Q: The target is a VRR-NUC domain-containing protein from Enterocloster.

Target sequence: MKIDYKRYSSYEQAVDGVQKQFPGLTRTEAARKLYDAVPLERTLQDRIMKWIKQEYPQAFVWKATAGAYSRCGIPDICCIVDGQFYGFEVKRPFWGKASKVQIKTMEQIRAAGGVAGLVSYPEDVKRMIMEGSKVIR

Starting binder: MKSLFDDEKLTDDPPSQVALVALLARLRLIGSEEARKEVAKAVKAFFEKKGVTPEDFTAENLKKLKEELKKKFGQ

Predicted structure:
């Protein structure tokens, strides 16, 4: 049985929903089930990459290389759509938080004229691209 | 805001992706939407032509990209 974690806007709502779907679970068991059901960050990244390539075949898109430079906070997915730069920091819903370095780098991108923000799903990416295409006014 | 790309905010040997991101975020500073799209196409072509991915981008390749953009667009 699948957990529709995308429908929930908060951790508490999501755990409540799991308990409702599986009424025999304690709250701790429901929270663990939710945690196991949500994809790892890398899986969310791969899904977003595939979605962007499908929906914006003319975009220039790449994944930032991790490793020793992760302290620089480059967004996980970078792309150019219609001459506008976007940086998407991918986080698991409910638990994912941007580091201080990631926040700083996103601020620098915005100050330079780019678009940057946290995303978990393609719908978040679509919203950011749609908003960015209206030109910063 | 000239500070991100020529600037001392980056490390002495910044990751090429940081420098590339700073360069590309500044596409917004180009006043013409058509010109921004043309510069973006040139950037994409640069990587496709050379076979270098942005993940492996070096300081030397970033310098070459900047030179090519300056030559094509007079920046």
């Amino acid at each position: 049985m699948k957990i529709d974690y995308k429908r929930y806007s908060s951790y508490e709502q999501a755990v409540d929903g799991v308990q409702k779907q599986f009424p025999g679970l304690t709250r701790t068991e429901a929270a663990r089930k939710l945690y196991d059901a949500v994809p790892l960050e890398r899986t969310l990244q791969d899904r977003i990459m595939k979605w962007i390539k499908q929906e914006y075949p003319q975009a220039f898109v790449w994944k930032a290389t991790a490793g020793a430079y992760s302290r620089c906070g480059i967004p996980d997915i970078c792309c150019i759509v219609d001459g506008q730069f976007y940086g998407f920091e991918v986080k698991r819903p409910f638990w994912g938080k941007a580091s201080k370095v990631q926040i700083k780098t996103m601020e620098q991108i915005r100050a330079a004229g780019g678009v940057a923000g946290l995303v978990s799903y393609p719908e978040d990416v679509k919203r950011m691209i749609m908003e960015g295409s209206k030109v910063i006014r | 805001m000239k500070s991100l790309f020529d600037d001392e905010k980056l490390t002495d040997d910044p990751p090429s992706q940081v420098a590339l991101v700073a360069l590309l975020a500044r596409l917004r500073l180009i006043g013409s939407e058509e010109a921004r799209k043309e510069v973006a196409k040139a950037v994409k072509a640069f990587f496709e032509k050379k076979g270098v991915t942005p993940e492996d981008f070096t300081a030397e390749n970033l310098k070459k990209l900047k030179e090519e953009l300056k030559k094509k667009f007079g920046q």

A: Every structure, gain and loss discussed here is a computational estimate, not a measurement.

Q: The first mutant carries R36I and P54T. Binder R36 grazes target G83, and binder P54 rests on target F60 and W62. Does it make a stronger predicted partner?

A: No, a much weaker one, so the starting design remains the current lead. The binder shifts, I36 meets target G83, and T54 hydrogen-bonds to target T65 and Y69. These bonds may not repay the loss of proline's fit against the aromatic rings.

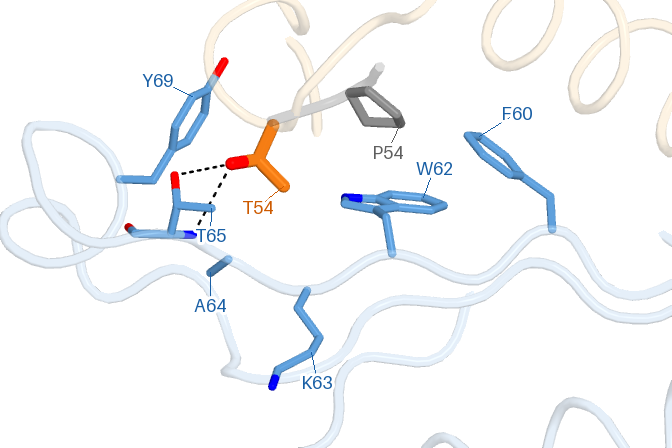
P54T near target F60, W62, T65 and Y69, with the old side chain gray, the new one orange and target residues blue. These views use one predicted model apiece and draw its polar contacts as dashes; the text follows the consensus of the predictions, so the two can differ.

Q: Next come L20A, L24F, K37E and E55Q. Both leucines touch target W62, with L24 also reaching I80 and F85. K37 meets target D82, and E55's backbone bonds to target T65. Gain or loss?

A: A large predicted loss. F24 keeps leucine's partners, but A20 loses hold and Q55 only brushes the target. E37 brings negative charge beside target D82, so repulsion probably contributes.

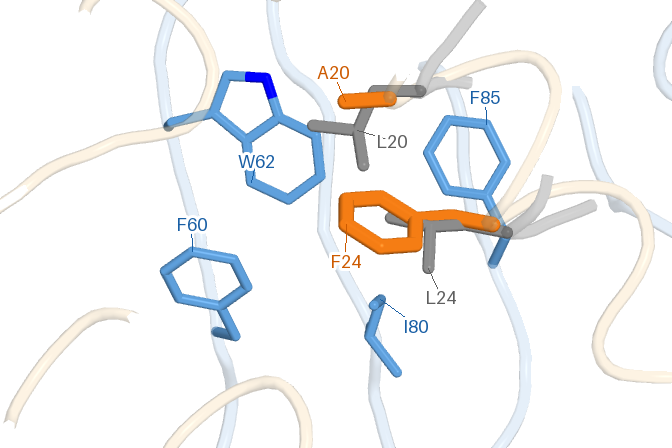
L24F and L20A with target W62, I80 and F85.

Q: Sort L4H, Q17L, A25Y and K44F as stronger, weaker or unchanged. L4 skims target Q108, and A25 the patch around target A112. Q17 hydrogen-bonds to target T65, and K44 to target Q58's backbone.

A: Much weaker, by prediction, with no reliable placement on the target. Leucine and phenylalanine side chains cannot make those hydrogen bonds, which may be part of the cause.

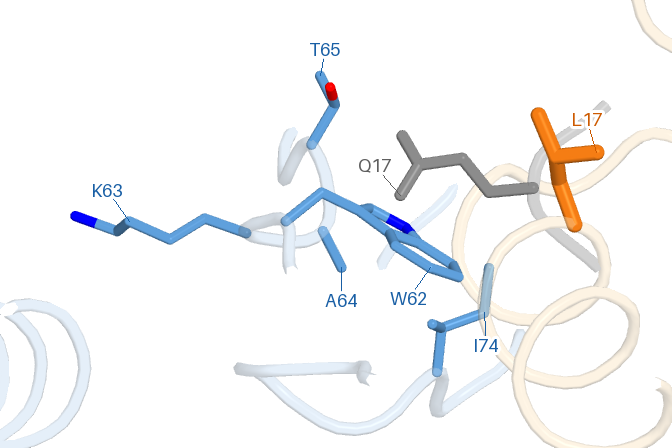
Q17L, laid onto the earlier pose, near target A64 and T65.

Q: L24V and F47Y alter residues lying against target W62, I80 and F85, and against target F60, respectively. Is this a stronger partner?

A: No, it is predicted to be far weaker, and its docking is uncertain. Valine suits helices less well, and tyrosine adds a hydroxyl at an oily contact; either could be responsible.

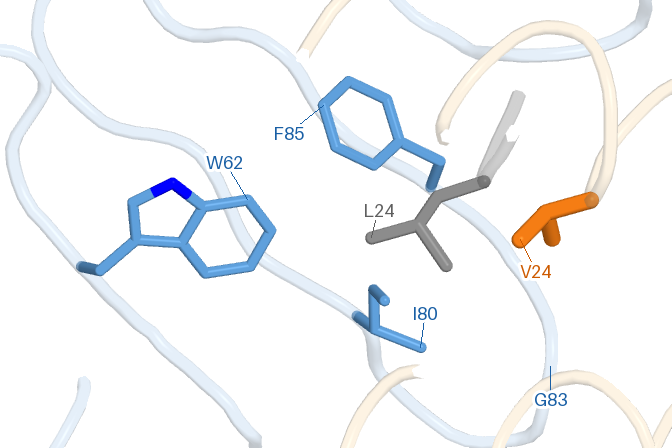
L24V with target W62, I80 and F85.

Q: Take M1Y, P15F, V21M and A40Q. M1 has no lasting contact, P15 touches target Y69, V21 nestles among target I74, F85 and I109, and A40 grazes target I80 and G83. Gain or loss?

A: A heavy computed loss, without a dependable complex. Longer side chains at binder positions 21 and 40 may crowd the interface.

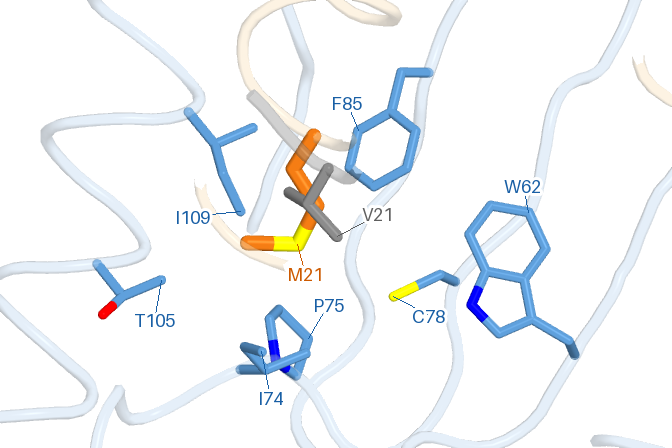
V21M among target I74, F85 and I109.

Q: Where do A40Y and E55D fall? A40, in the second helix, skims target I80 and G83, while loop residue E55 bonds to target T65 through its backbone.

A: Among the much weaker predicted binders, with no clear pose. Aspartate retains the backbone and charge, so tyrosine's bulk is the likelier culprit, though neither edit appears alone.

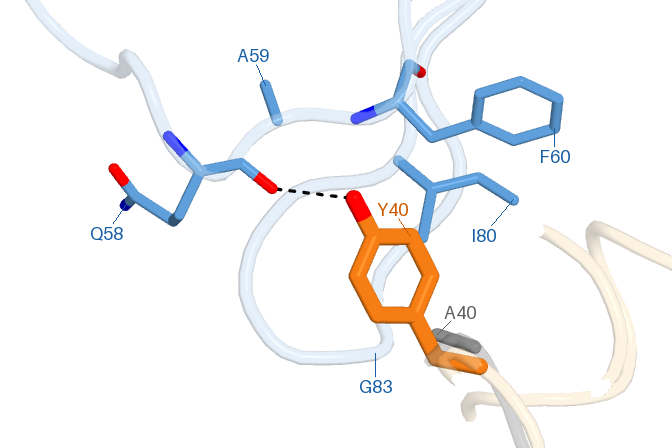
A40Y near target F60, I80 and G83.

Q: Do Q17N, L27R, L29Y and P54S make a stronger partner? Q17 bonds to target T65, L27 touches target I80, L29 brushes target A112, and P54 lies on target F60 and W62.

A: No, a far weaker one in the model, which cannot place it reliably. Asparagine may be too short for glutamine's bond, while arginine and serine bring polarity to hydrophobic contacts.

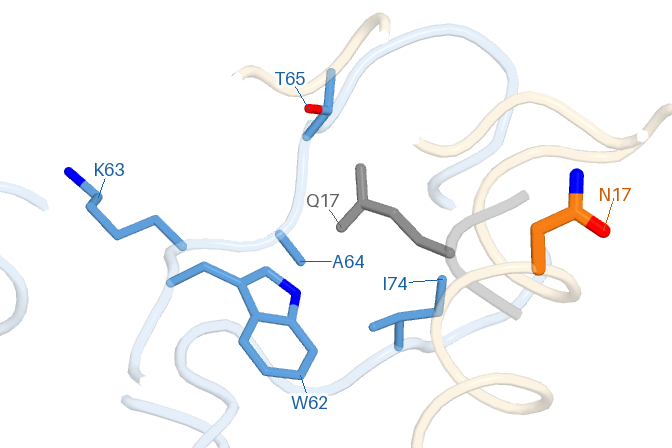
Q17N, laid onto the earlier pose, near target A64 and T65.

Q: K9L lies in the opening loop and S16P at the start of the first helix. Neither old residue holds onto the target. Gain or loss?

A: A predicted gain, and this mutant becomes the current lead. Neither new residue makes lasting contact. Elsewhere, P15 moves from target Y69 to A68, P54's backbone bonds to target Y69, and E55 meets target W62. Proline might steady the helix's first turn, but the contacts leave the cause open.

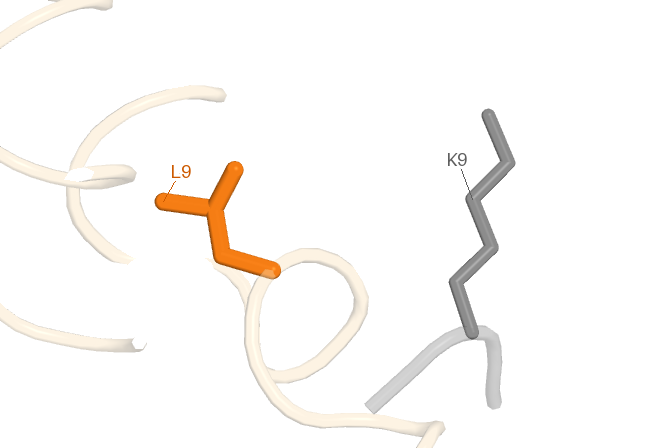
K9L, with the old binder laid onto the new pose and no target residue close enough to draw.

Q: Sort V18A, R36L, K37V and K44Y. The old residues touch target C72, G83, D82 and F60, respectively, and K44 also bonds to target Q58's backbone.

A: Much weaker, as computed, with no trustworthy pose. Removing positive charge near target D82, losing lysine's bond and shrinking a hydrophobic contact could each matter.

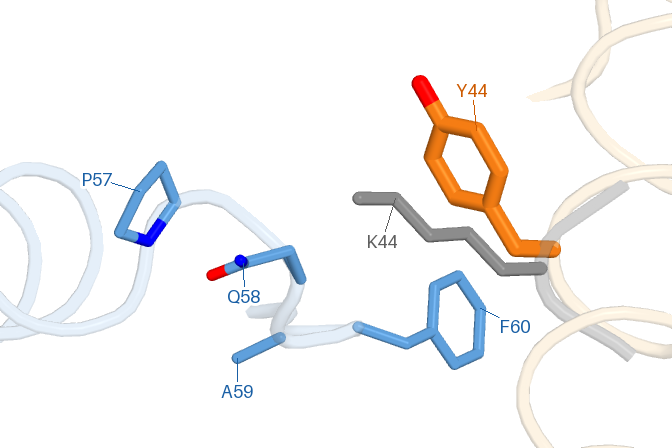
K44Y, laid onto the earlier pose, near target Q58, A59 and F60.

Q: Are Q17Y and V21F a stronger partner? Both old residues now touch target Y69, and V21 also contacts target I74, F85 and I109.

A: No, the prediction is far weaker and the placement unresolved. These rings may overfill the first helix's binding face, consistent with the earlier loss involving V21M.

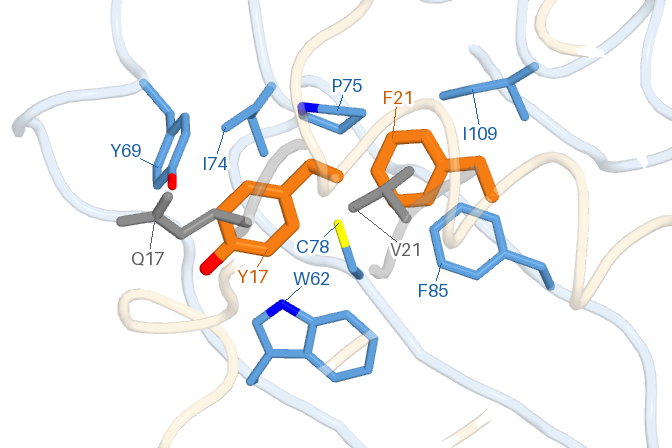
V21F and Q17Y with target Y69, I74, F85 and I109.

Q: N61D and K66R change third-helix residues that stay clear of the target. Gain or loss?

A: A large predicted loss. The new residues also stay clear, and E55 loses its contact with target W62. That does little to explain so large a drop.

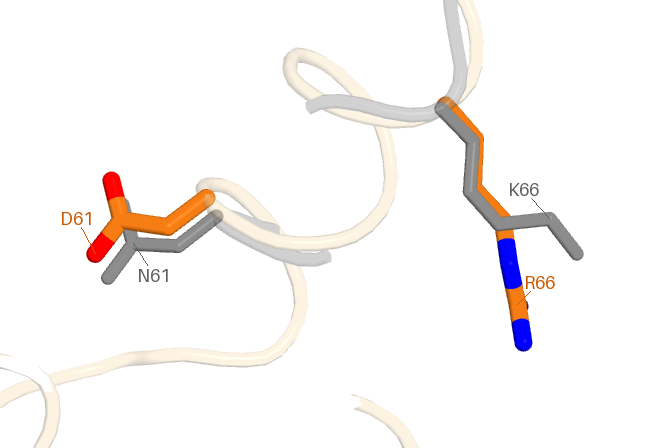
N61D and K66R, with no target residue close enough to draw.

Q: How do K37F and E55K sort? K37 sits against target D82, and E55 against target W62.

A: As a much weaker predicted binder. F37 only grazes target D82, K55 meets target T65, and P54's backbone bond to target Y69 disappears. Phenylalanine cannot complement aspartate's charge, though the charge reversal at 55 may also hurt.

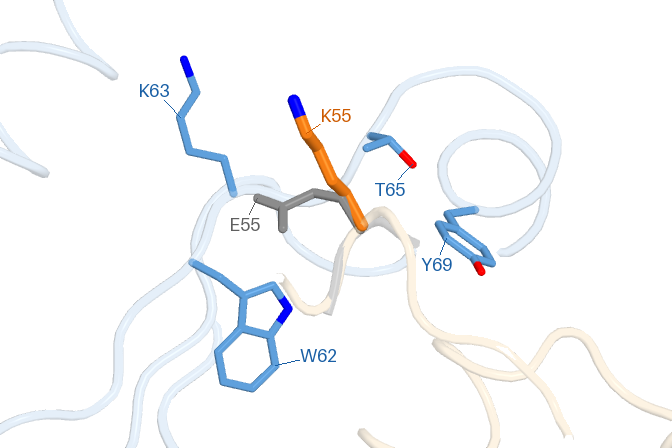
E55K near target W62, T65 and Y69.

Q: Consider P15E, L24A, A25Y and P54A. P15 touches target A68; L24, target W62, I80 and F85; and P54, target F60, W62 and Y69. A25 skims target A112 and its neighbors. A stronger partner?

A: No, a far weaker one by prediction, with no settled docking. Replacing both prolines may loosen the loops, and tyrosine may crowd position 25, but no edit is isolated.

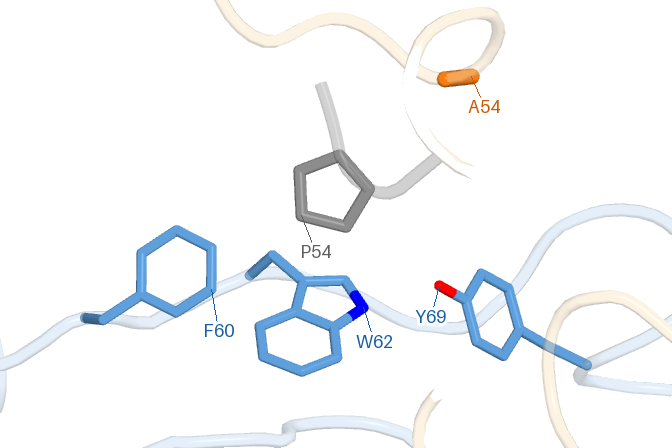
P54A, laid onto the earlier pose, with target F60, W62 and Y69.

Q: What about R36N, A40T, V43K and K44H, gain or loss? R36 and A40 border target G83, V43 and K44 lean on target F60, and K44 bonds to target Q58's backbone.

A: A steep computed loss, with the pose in doubt. Lysine at 43 puts charge in a hydrophobic contact, and histidine may not reach the target backbone.

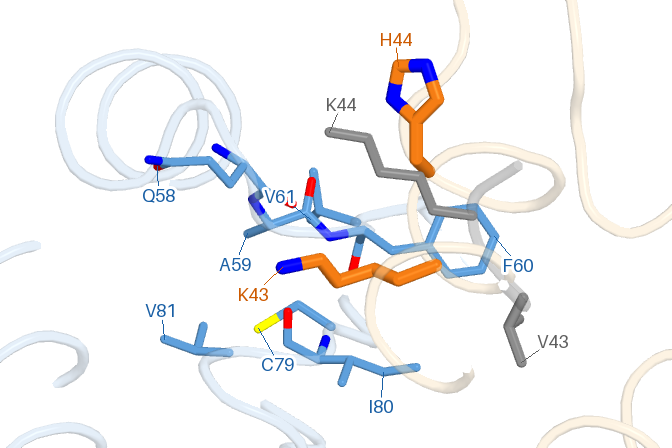
K44H and V43K, laid onto the earlier pose, near target Q58 and F60.

Q: Sort L24A, K37R, N61Q and K64E. L24 touches target W62, I80 and F85, K37 meets target D82, and the other two lie off the interface.

A: A stronger predicted binder, which becomes the current lead. R37 forms a salt bridge with target D82. A24 keeps target I80 and F85 but releases W62, while Q17 gains hydrogen bonds to target W62 and T65. Q61 and E64 stay clear. The salt bridge and Q17's bonds plausibly help; L24A also appeared in a losing mutant, so its share is uncertain.

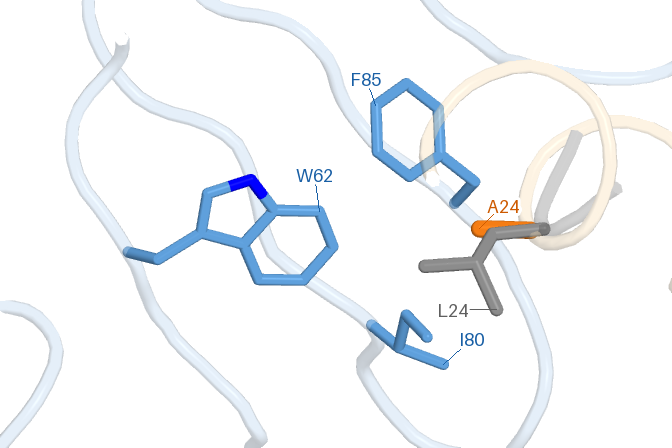
L24A with target W62, I80 and F85.

Q: Do A24L, A25G, R26M and A40L give a stronger partner? A24 rests on target I80 and F85, A25 and R26 brush target A112, and A40 grazes target I80 and G83.

A: No, a much weaker predicted one, lacking a reliable pose. Earlier leads tolerated leucine at 24, so suspicion falls more on glycine loosening the helix or leucine crowding position 40.

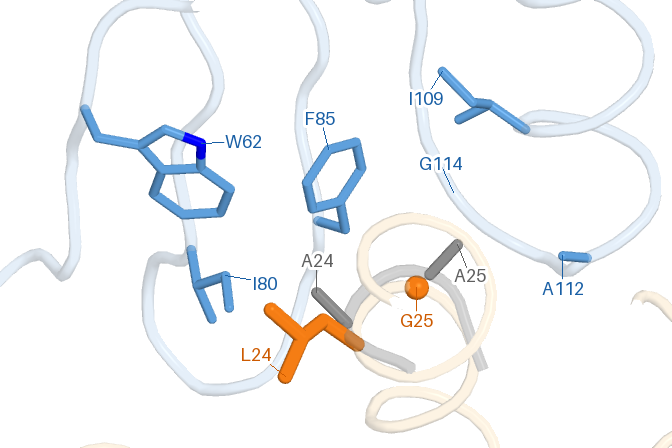
A24L and A25G near target I80, F85 and A112.

Q: Which design is best overall?

A: The one carrying K9L, S16P, L24A, K37R, N61Q and K64E. It is predicted to bind far better than the start, with a confidently modelled interface.

Final binder: MKSLFDDELLTDDPPPQVALVALAARLRLIGSEEARREVAKAVKAFFEKKGVTPEDFTAEQLKELKEELKKKFGQ

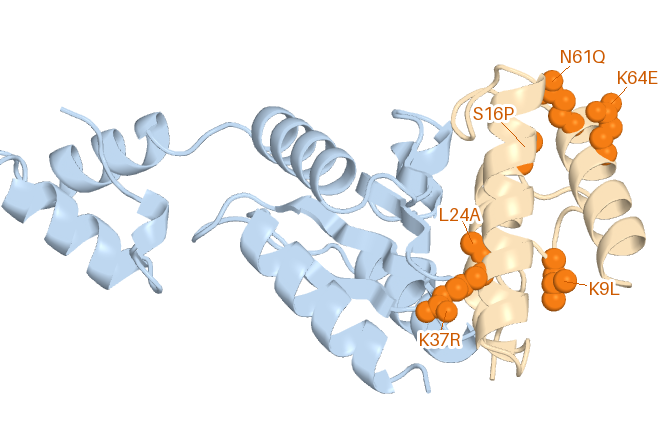
The final complex, with the target pale blue, the binder pale orange and side chains changed from the start as orange spheres.

Q: What does this target want from a binder?

A: The predictions favor a hydrophobic face with polar anchors. Binder V18, L20, V21, A24 and L27 cover target C72, W62, I109, F85 and I80, while binder V43, F47 and P54 gather around target F60. The favored anchors are glutamine at 17 for target W62 and T65, arginine at 37 for target D82, and lysine at 44 for the backbone of target Q58 and A59. Binder E55 adds a backbone bond to target T65.

The predictions also favor keeping valine at 21, alanine at 25 and 40, and proline at 54. They argue against bulky replacements there, acidic or oily residues facing target D82, and charges in the hydrophobic contacts. Because the edits came in groups, these preferences are inferences, and even positions away from the interface can move the predicted outcome either way.